Engineer: The site centers on a methionine that sits on a helix, with phenylalanines nearby. It belongs to a DUF4326 domain-containing protein from Actinomycetes, and the binder is a nanobody.

Target: MMAKRIQMSRQHPWRADNPDAVRVDRNTKWGNPFRVGVNAFNRANAVDQFREMVMRPGRSFGGFREQVRTDLAGRDLACWCPLDQPRHADVLLEIANS

Starting nanobody: QVQLVESGGGLVQPGGSLRLSCAASGSIYEPVVSGWYRQAPGEQRESVASMNFLGRAYYADSVKGRFTISRDNAKNTVALQMNSLKPEDTAVYYCHAIFLEDLRFVEYWGQGTQVTVSS

Backbone model:
């Protein structure tokens, strides 16, 4: 079964339903430093900036990509964003499982 | 241990201009994003302008068209050209940058420089 995004919720027990999911929201080291209204125009732009950043060739982001593969491969990724909207977790899933 | 140092603040009349500059030391890497925040007394700190690692700029609506963020060719500096200044722009302006350090994003702040716009 392919790794997927999980929507976090205060109203539903998402963690109990997904005990192996890893949080990737902004309160974790996996969070997107590009925030709407601060340094991004909208959610799609924030995700695009994250993708361009983490895909840069070189040792710094090469190390980041290797850490993503090590820690997140095969894991469902949890964040607050609705599943029908783009999110940086999609980029992390892509790196971790390719 | 990055250190950010601002310069260029001061007192100016409405309609005037100032140029802020921020120098980063202690890192050999380019920041992921750098920019400027401001805080007036009793207010929350707010983003003014930012520039990402590709040179793309973002501006708060209140300063768009009046302020321009740029990266100095001398490297490790970011500047804010502030034109058509208004009394509402009066604040302490802080340089801000985010770096990737040890596989995490780390924020750094300058100590701030005062900008006062008054007749």
């Amino acid at each position: 079964m392919m790794a997927k995004r999980i929507q976090m919720s205060r109203q539903h027990p998402w963690r109990a339903d997904n005990p192996d999911a890893v949080r990737v929201d902004r309160n974790t080291k996996w969070g997107n430093p590009f925030r709407v209204g601060v340094n991004a125009f909208n959610r799609a732009n924030a995700v695009d900036q994250f993708r361009e950043m983490v895909m840069r060739p070189g040792r710094s982001f090469g190390g980041f990509r290797e850490q993503v593969r090590t820690d997140l491969a095969g894991r469902d990724l949890a964040c607050w964003c609705p599943l029908d909207q783009p999110r940086h977790a999609d980029v992390l899933l892509e790196i971790a499982n390719s | 241990q990055v250190q950010l140092v601002e310069s260029g603040g001061g007192l100016v009349q409405p309609g005037g201009s100032l140029r802020l500059s921020c120098a980063a030391s202690g890192s050999i890497y380019e920041p992921v994003v750098s920019g400027w925040y401001r805080q007036a007394p009793g207010e929350q700190r707010e983003s003014v302008a930012s520039m990402n690692f590709l040179g793309r700029a973002y501006y708060a609506d209140s300063v768009k068209g009046r302020f321009t963020i740029s990266r100095d060719n001398a490297k490790n500096t970011v500047a804010l050209q502030m034109n058509s200044l208004k009394p509402e722009d009066t604040a302490v302006y802080y340089c801000h940058a985010i770096f990737l350090e040890d596989l995490r994003f780390v924020e750094y702040w300058g100590q701030g420089t005062q900008v006062t716009v008054s007749s």

Analyst: That methionine is the target's M53, counting sequentially along each chain rather than by an antibody scheme. Every structure and binding effect here is a prediction, and nothing is measured. Each variant is built on the best design so far, the template, and compared with it.

Engineer: What happens with V to T at position 32 in CDR1 and F to G at position 53 in CDR2?

Analyst: The variant ranks worse. The binder's F53 lies against target F34, E52, M53 and R56, whereas glycine only grazes R56. T32 keeps target M53 but trades F34 for F61. The pose shifts, and binder N52 loses its hydrogen bond to target Q49. Removing the ring probably leaves a gap, though either substitution could contribute.

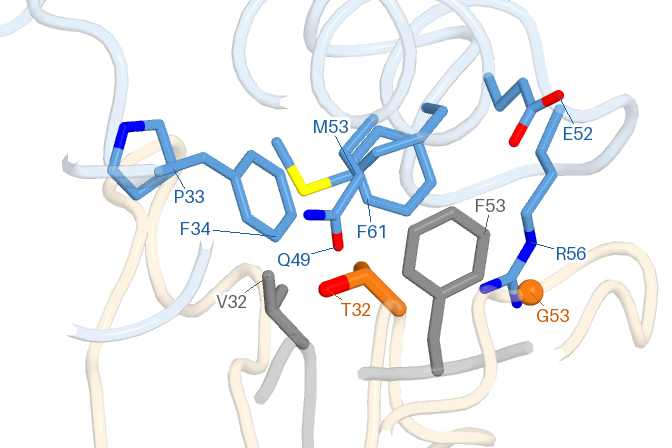
V to T at position 32 and F to G at position 53 near target F34 and M53, with old side chains gray, new ones orange and target residues blue. Throughout, dashed lines are the polar contacts of just the one model drawn; the description keeps to bonds found in a majority of the models.

Engineer: And Y to N at position 58 in CDR2, with F to E at position 105 in CDR3?

Analyst: Predicted binding is greatly reduced, and no reliable arrangement emerges. In the template, Y58 covers the target loop from N39 to F41, and F105 meets target P33, M53 and F64. Asparagine offers less surface, and glutamate would bring a charge to a nonpolar patch.

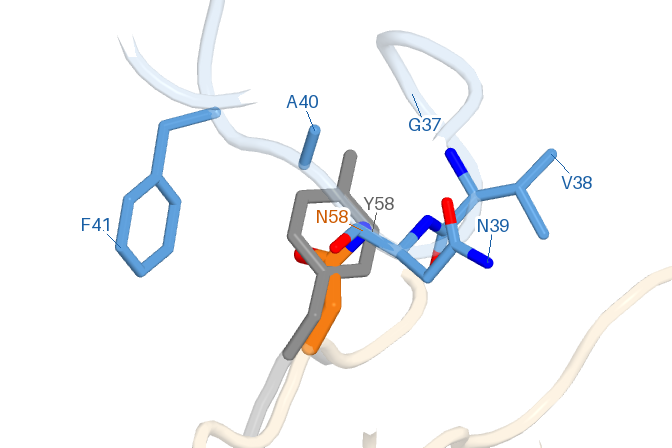
Y to N at position 58, beside target G37 through F41.

Engineer: How about N to K at position 52 and F to Y at position 53?

Analyst: This CDR2 pair ranks far worse, and its placement is too uncertain to describe. Lysine may be too long to reproduce the asparagine's hydrogen bond to target Q49, while tyrosine adds a hydroxyl that needs room and a partner.

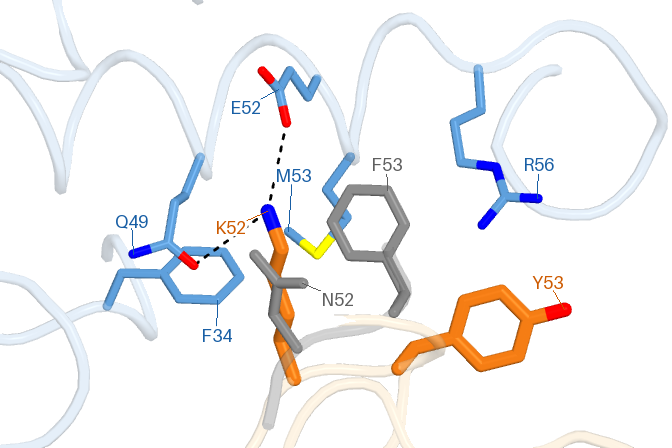
N to K at position 52 and F to Y at position 53, near target F34, Q49 and M53.

Engineer: Suppose F to Y at position 53 comes with R to K at position 56, also in CDR2?

Analyst: That is expected to be a weaker binder. Y53 keeps target M53 and R56 but loses F34 and E52. The binder's own R56 forms a salt bridge with target E52, while lysine finds no lasting partner. Keeping the charge does not keep the interaction.

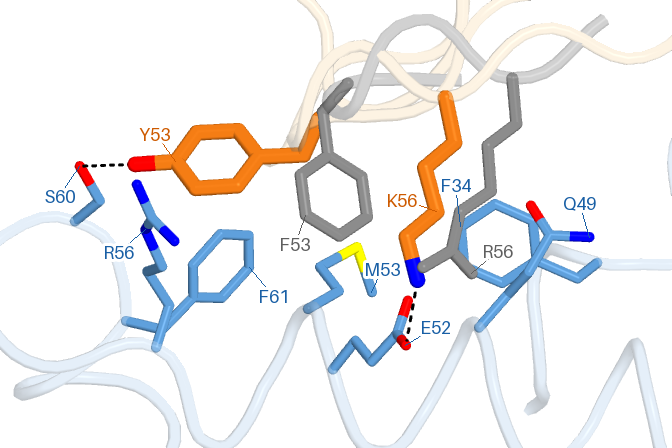
F to Y at position 53 and R to K at position 56, near target E52, M53 and R56.

Engineer: What about V to W at position 32 and F to K at position 53?

Analyst: The pair is predicted to be very harmful, with no dependable model of the complex. Both original residues touch target F34 and M53. Tryptophan may crowd that shared space, and lysine would bring a positive charge near target R56.

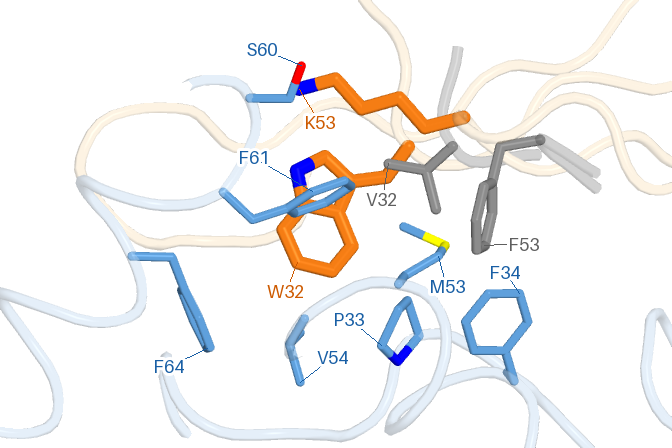
V to W at position 32 and F to K at position 53, around target F34, M53 and F61.

Engineer: Then F to N at position 53 and F to V at position 105?

Analyst: It ranks far worse, and the binding mode is unresolved. Both phenylalanines contact target M53 in the template, so smaller side chains plausibly leave that hydrophobic center poorly covered.

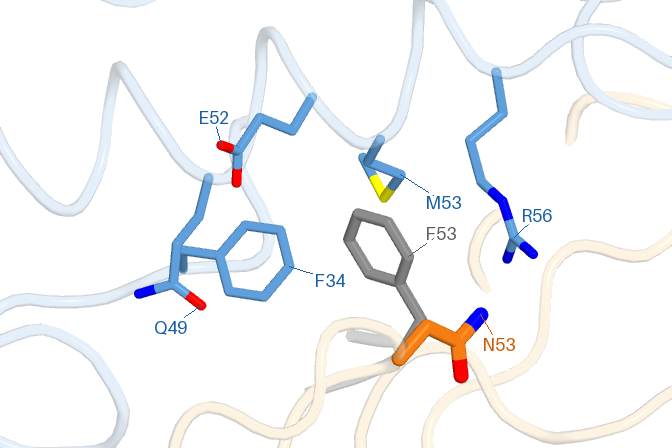
F to N at position 53, laid onto the earlier design's pose near target F34, E52 and M53.

Engineer: How do R to Y at position 56 and A to M at position 57 fare?

Analyst: Predicted binding is greatly improved, and this becomes the template. The salt bridge to target E52 goes, but Y56 rests against target F41, N45 and Q49 and hydrogen bonds to N45. M57 brushes F41, where alanine has no regular contact. Binder Y58 gains a hydrogen bond to the target's G37 backbone, and binder V33 and N52 reach F34, although binder F53 leaves it. A ring with a polar tip seems to suit this partly polar surface, but the substitutions are not separated.

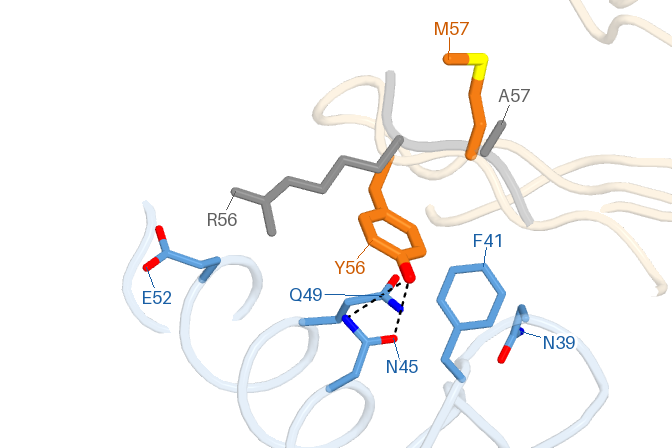
R to Y at position 56 and A to M at position 57, near target F41, N45, Q49 and E52.

Engineer: What of L to A at position 54 in CDR2 and L to N at position 103 in CDR3?

Analyst: The variant ranks better and is the new template. Leucine at 103 lies along target G63, F64 and Q67. Asparagine stays against F64 and adds hydrogen bonds to its backbone and to Q67. A54 gives up most of the leucine's contact with target E52, and binder F53 regains F34. The new polar pairing may explain the gain, though taking a greasy group away from glutamate could help too.

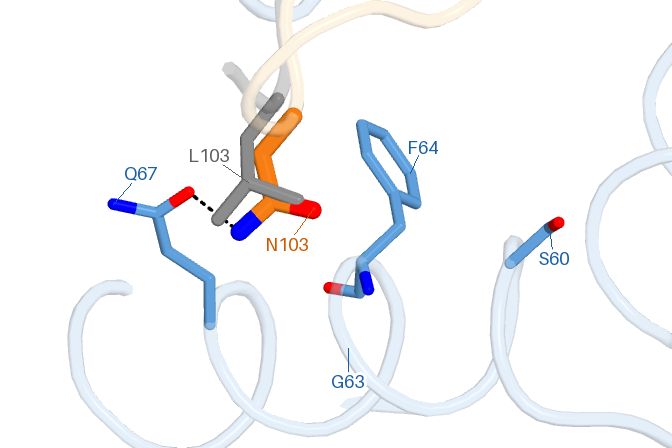
L to N at position 103, beside target G63, F64 and Q67.

Engineer: And Y to D at position 58 with F to Y at position 105?

Analyst: A much weaker binder is expected, with no trustworthy placement. Aspartate is probably too short to span target G37 through F41 as Y58 does, and a hydroxyl at 105 may fit poorly among nonpolar neighbors. Either could be responsible.

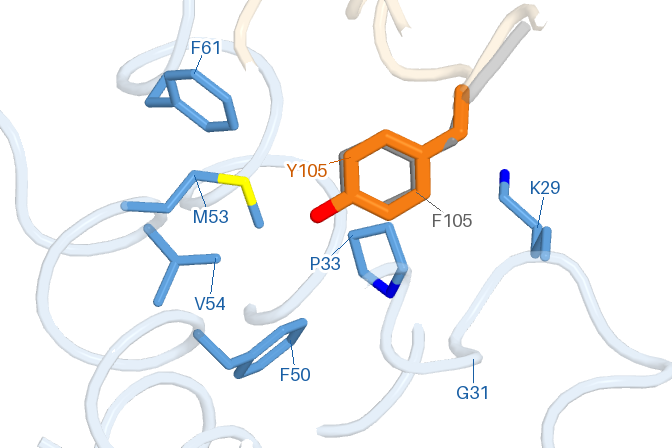
F to Y at position 105, laid onto the earlier design's pose near target G31, P33 and M53.

Engineer: What do V to L at position 32 and F to N at position 105 do?

Analyst: They are predicted to be very harmful. N105 keeps target P33 and hydrogen bonds to the G31 backbone, but loses M53 and F64. L32 exchanges target F34 for F61. Binder L100 also loses F64, and N103 its bond to that backbone. One added hydrogen bond apparently cannot repay the lost hydrophobic contact.

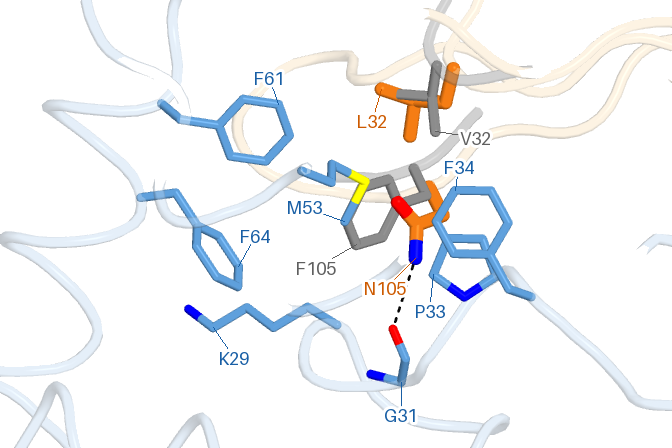
V to L at position 32 and F to N at position 105, near target G31, P33, M53 and F64.

Engineer: How about Y to M at position 58 and L to M at position 100 in CDR3?

Analyst: Predicted binding is essentially unchanged, so the template stays. M100 meets target F61 and F64 just as leucine does. M58 still covers target N39 to F41, but loses V38 and G37, including the hydrogen bond. Binder Y56 loses its bond to N45, while binder V32 and F53 gain F61, perhaps in compensation.

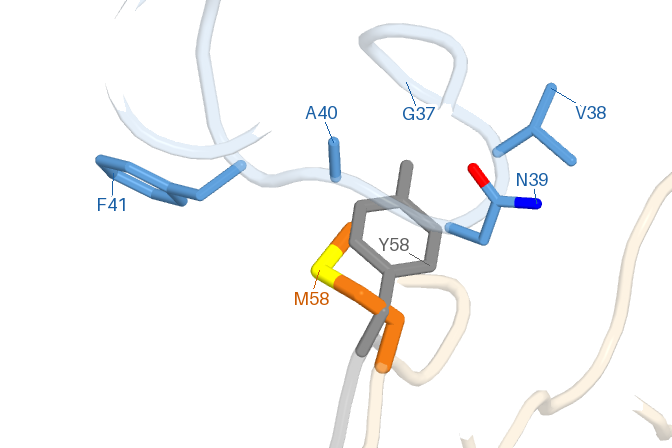
Y to M at position 58, along target G37 through F41.

Engineer: And I to W at position 98 with N to Y at position 103, both in CDR3?

Analyst: That ranks worse. Tryptophan leans on target P33, which isoleucine only skims. But Y103 touches just G63, giving up the asparagine's hydrogen bonds to target F64 and Q67. The extra bulk seems a poor exchange for those bonds.

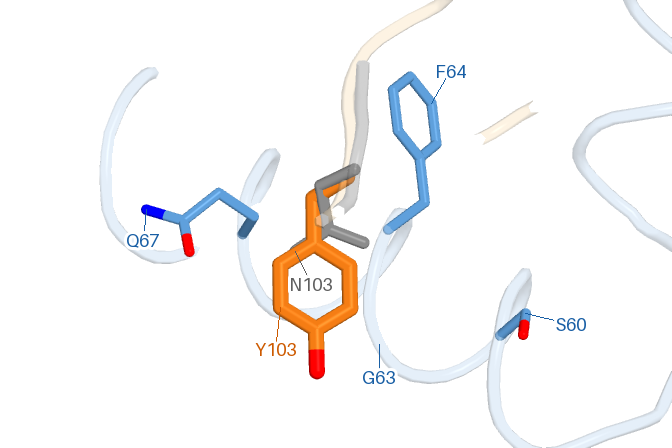
N to Y at position 103, near target G63, F64 and Q67.

Engineer: What follows from V to I at position 32 and N to H at position 52?

Analyst: Predicted binding is sharply reduced. I32 adds target F61 to F34 and M53. H52 keeps F34, hydrogen bonds to the Q49 backbone and spreads onto E52 and M53. Meanwhile binder F53 loses F34, and Y56 its bond to N45. Crowding is possible, but the contacts do not clearly explain so large a drop.

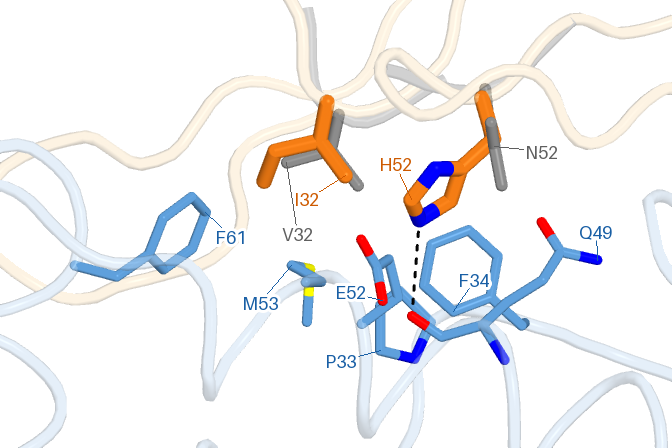
V to I at position 32 and N to H at position 52, near target F34, Q49 and M53.

Engineer: What about F to R at position 53 and F to V at position 105?

Analyst: This is expected to be a far weaker binder, and the modelled complex is unreliable. Both rings contacting target M53 are gone, and arginine might repel target R56.

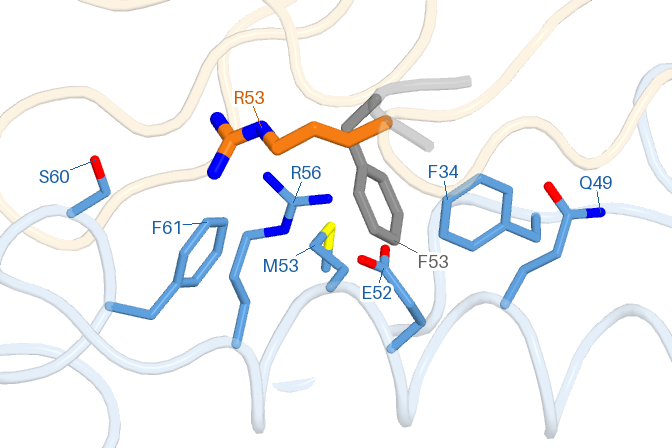
F to R at position 53, near target E52, M53 and R56.

Engineer: And Y to E at position 56 with R to Q at position 104 in CDR3?

Analyst: The pair is predicted to be harmful. Glutamine keeps the arginine's contact with target K29 without the like charge. However, E56 loses the tyrosine's hold on target N45 and Q49 and sits near the negative E52. That probably outweighs any relief at 104.

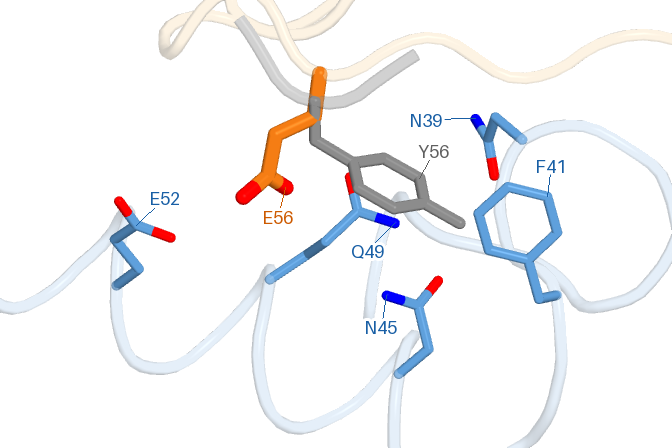
Y to E at position 56, near target N45, Q49 and E52.

Engineer: How do Y to F at position 58 and F to L at position 105 compare?

Analyst: They rank far worse. F58 keeps target N39 to F41 but loses V38 and the G37 hydrogen bond. L105 keeps target P33 and M53 but misses F64. Binder S47, in the framework, also loses its bond to the V38 backbone. Methionine at 58 gives up the same loop contacts with little overall change, so I suspect position 105, without proof.

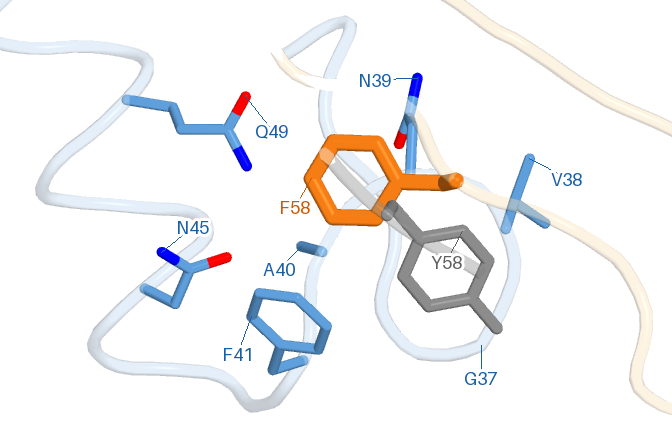
Y to F at position 58, beside target G37 through F41.

Engineer: And F to L at position 53 with Y to D at position 58?

Analyst: Predicted binding is much reduced, with no credible placement. Leucine may not match the ring's reach from target F34 to R56, and aspartate again replaces a broad loop contact with a short, charged group.

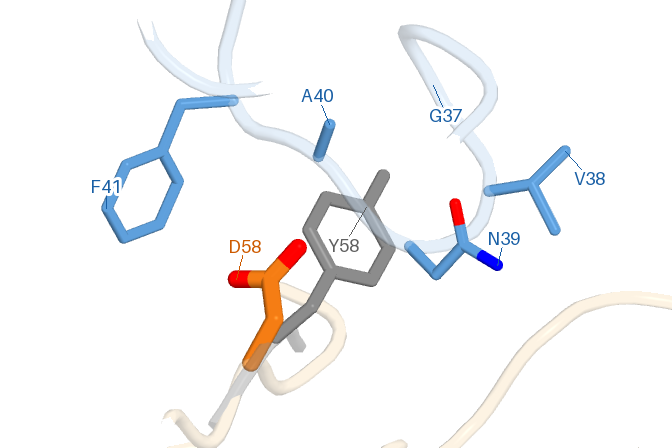
Y to D at position 58, near target G37, N39 and F41.

Engineer: Which design is best overall?

Analyst: The one with R to Y at position 56, A to M at position 57, L to A at position 54 and L to N at position 103. It ranks far better than the start, and its predicted interface is confident.

Final nanobody: QVQLVESGGGLVQPGGSLRLSCAASGSIYEPVVSGWYRQAPGEQRESVASMNFAGYMYYADSVKGRFTISRDNAKNTVALQMNSLKPEDTAVYYCHAIFLEDNRFVEYWGQGTQVTVSS

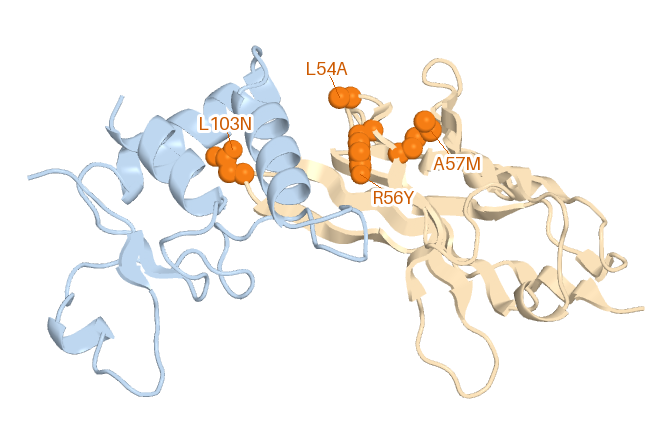
The whole final complex, with the target pale blue, the binder pale orange and side chains that differ from the start as orange spheres.

Engineer: So what does this target want?

Analyst: The predictions favor phenylalanines at binder positions 53 and 105, covering target M53 and its neighbors F34, P33 and F64, with compact V32 alongside and leucine or methionine at 100. Around that core, they favor hydrogen bonding from binder N52 to target Q49, Y56 to N45, and N103 to Q67 and the F64 backbone. Position 58 seems to need a sizable side chain, tyrosine or methionine, along the loop from G37 to F41.

Because substitutions come in pairs, individual effects remain inferences. Still, the predictions argue against replacing either phenylalanine, enlarging 32 or 52, placing a short polar residue at 58, or putting a negative charge at 56 beside target E52.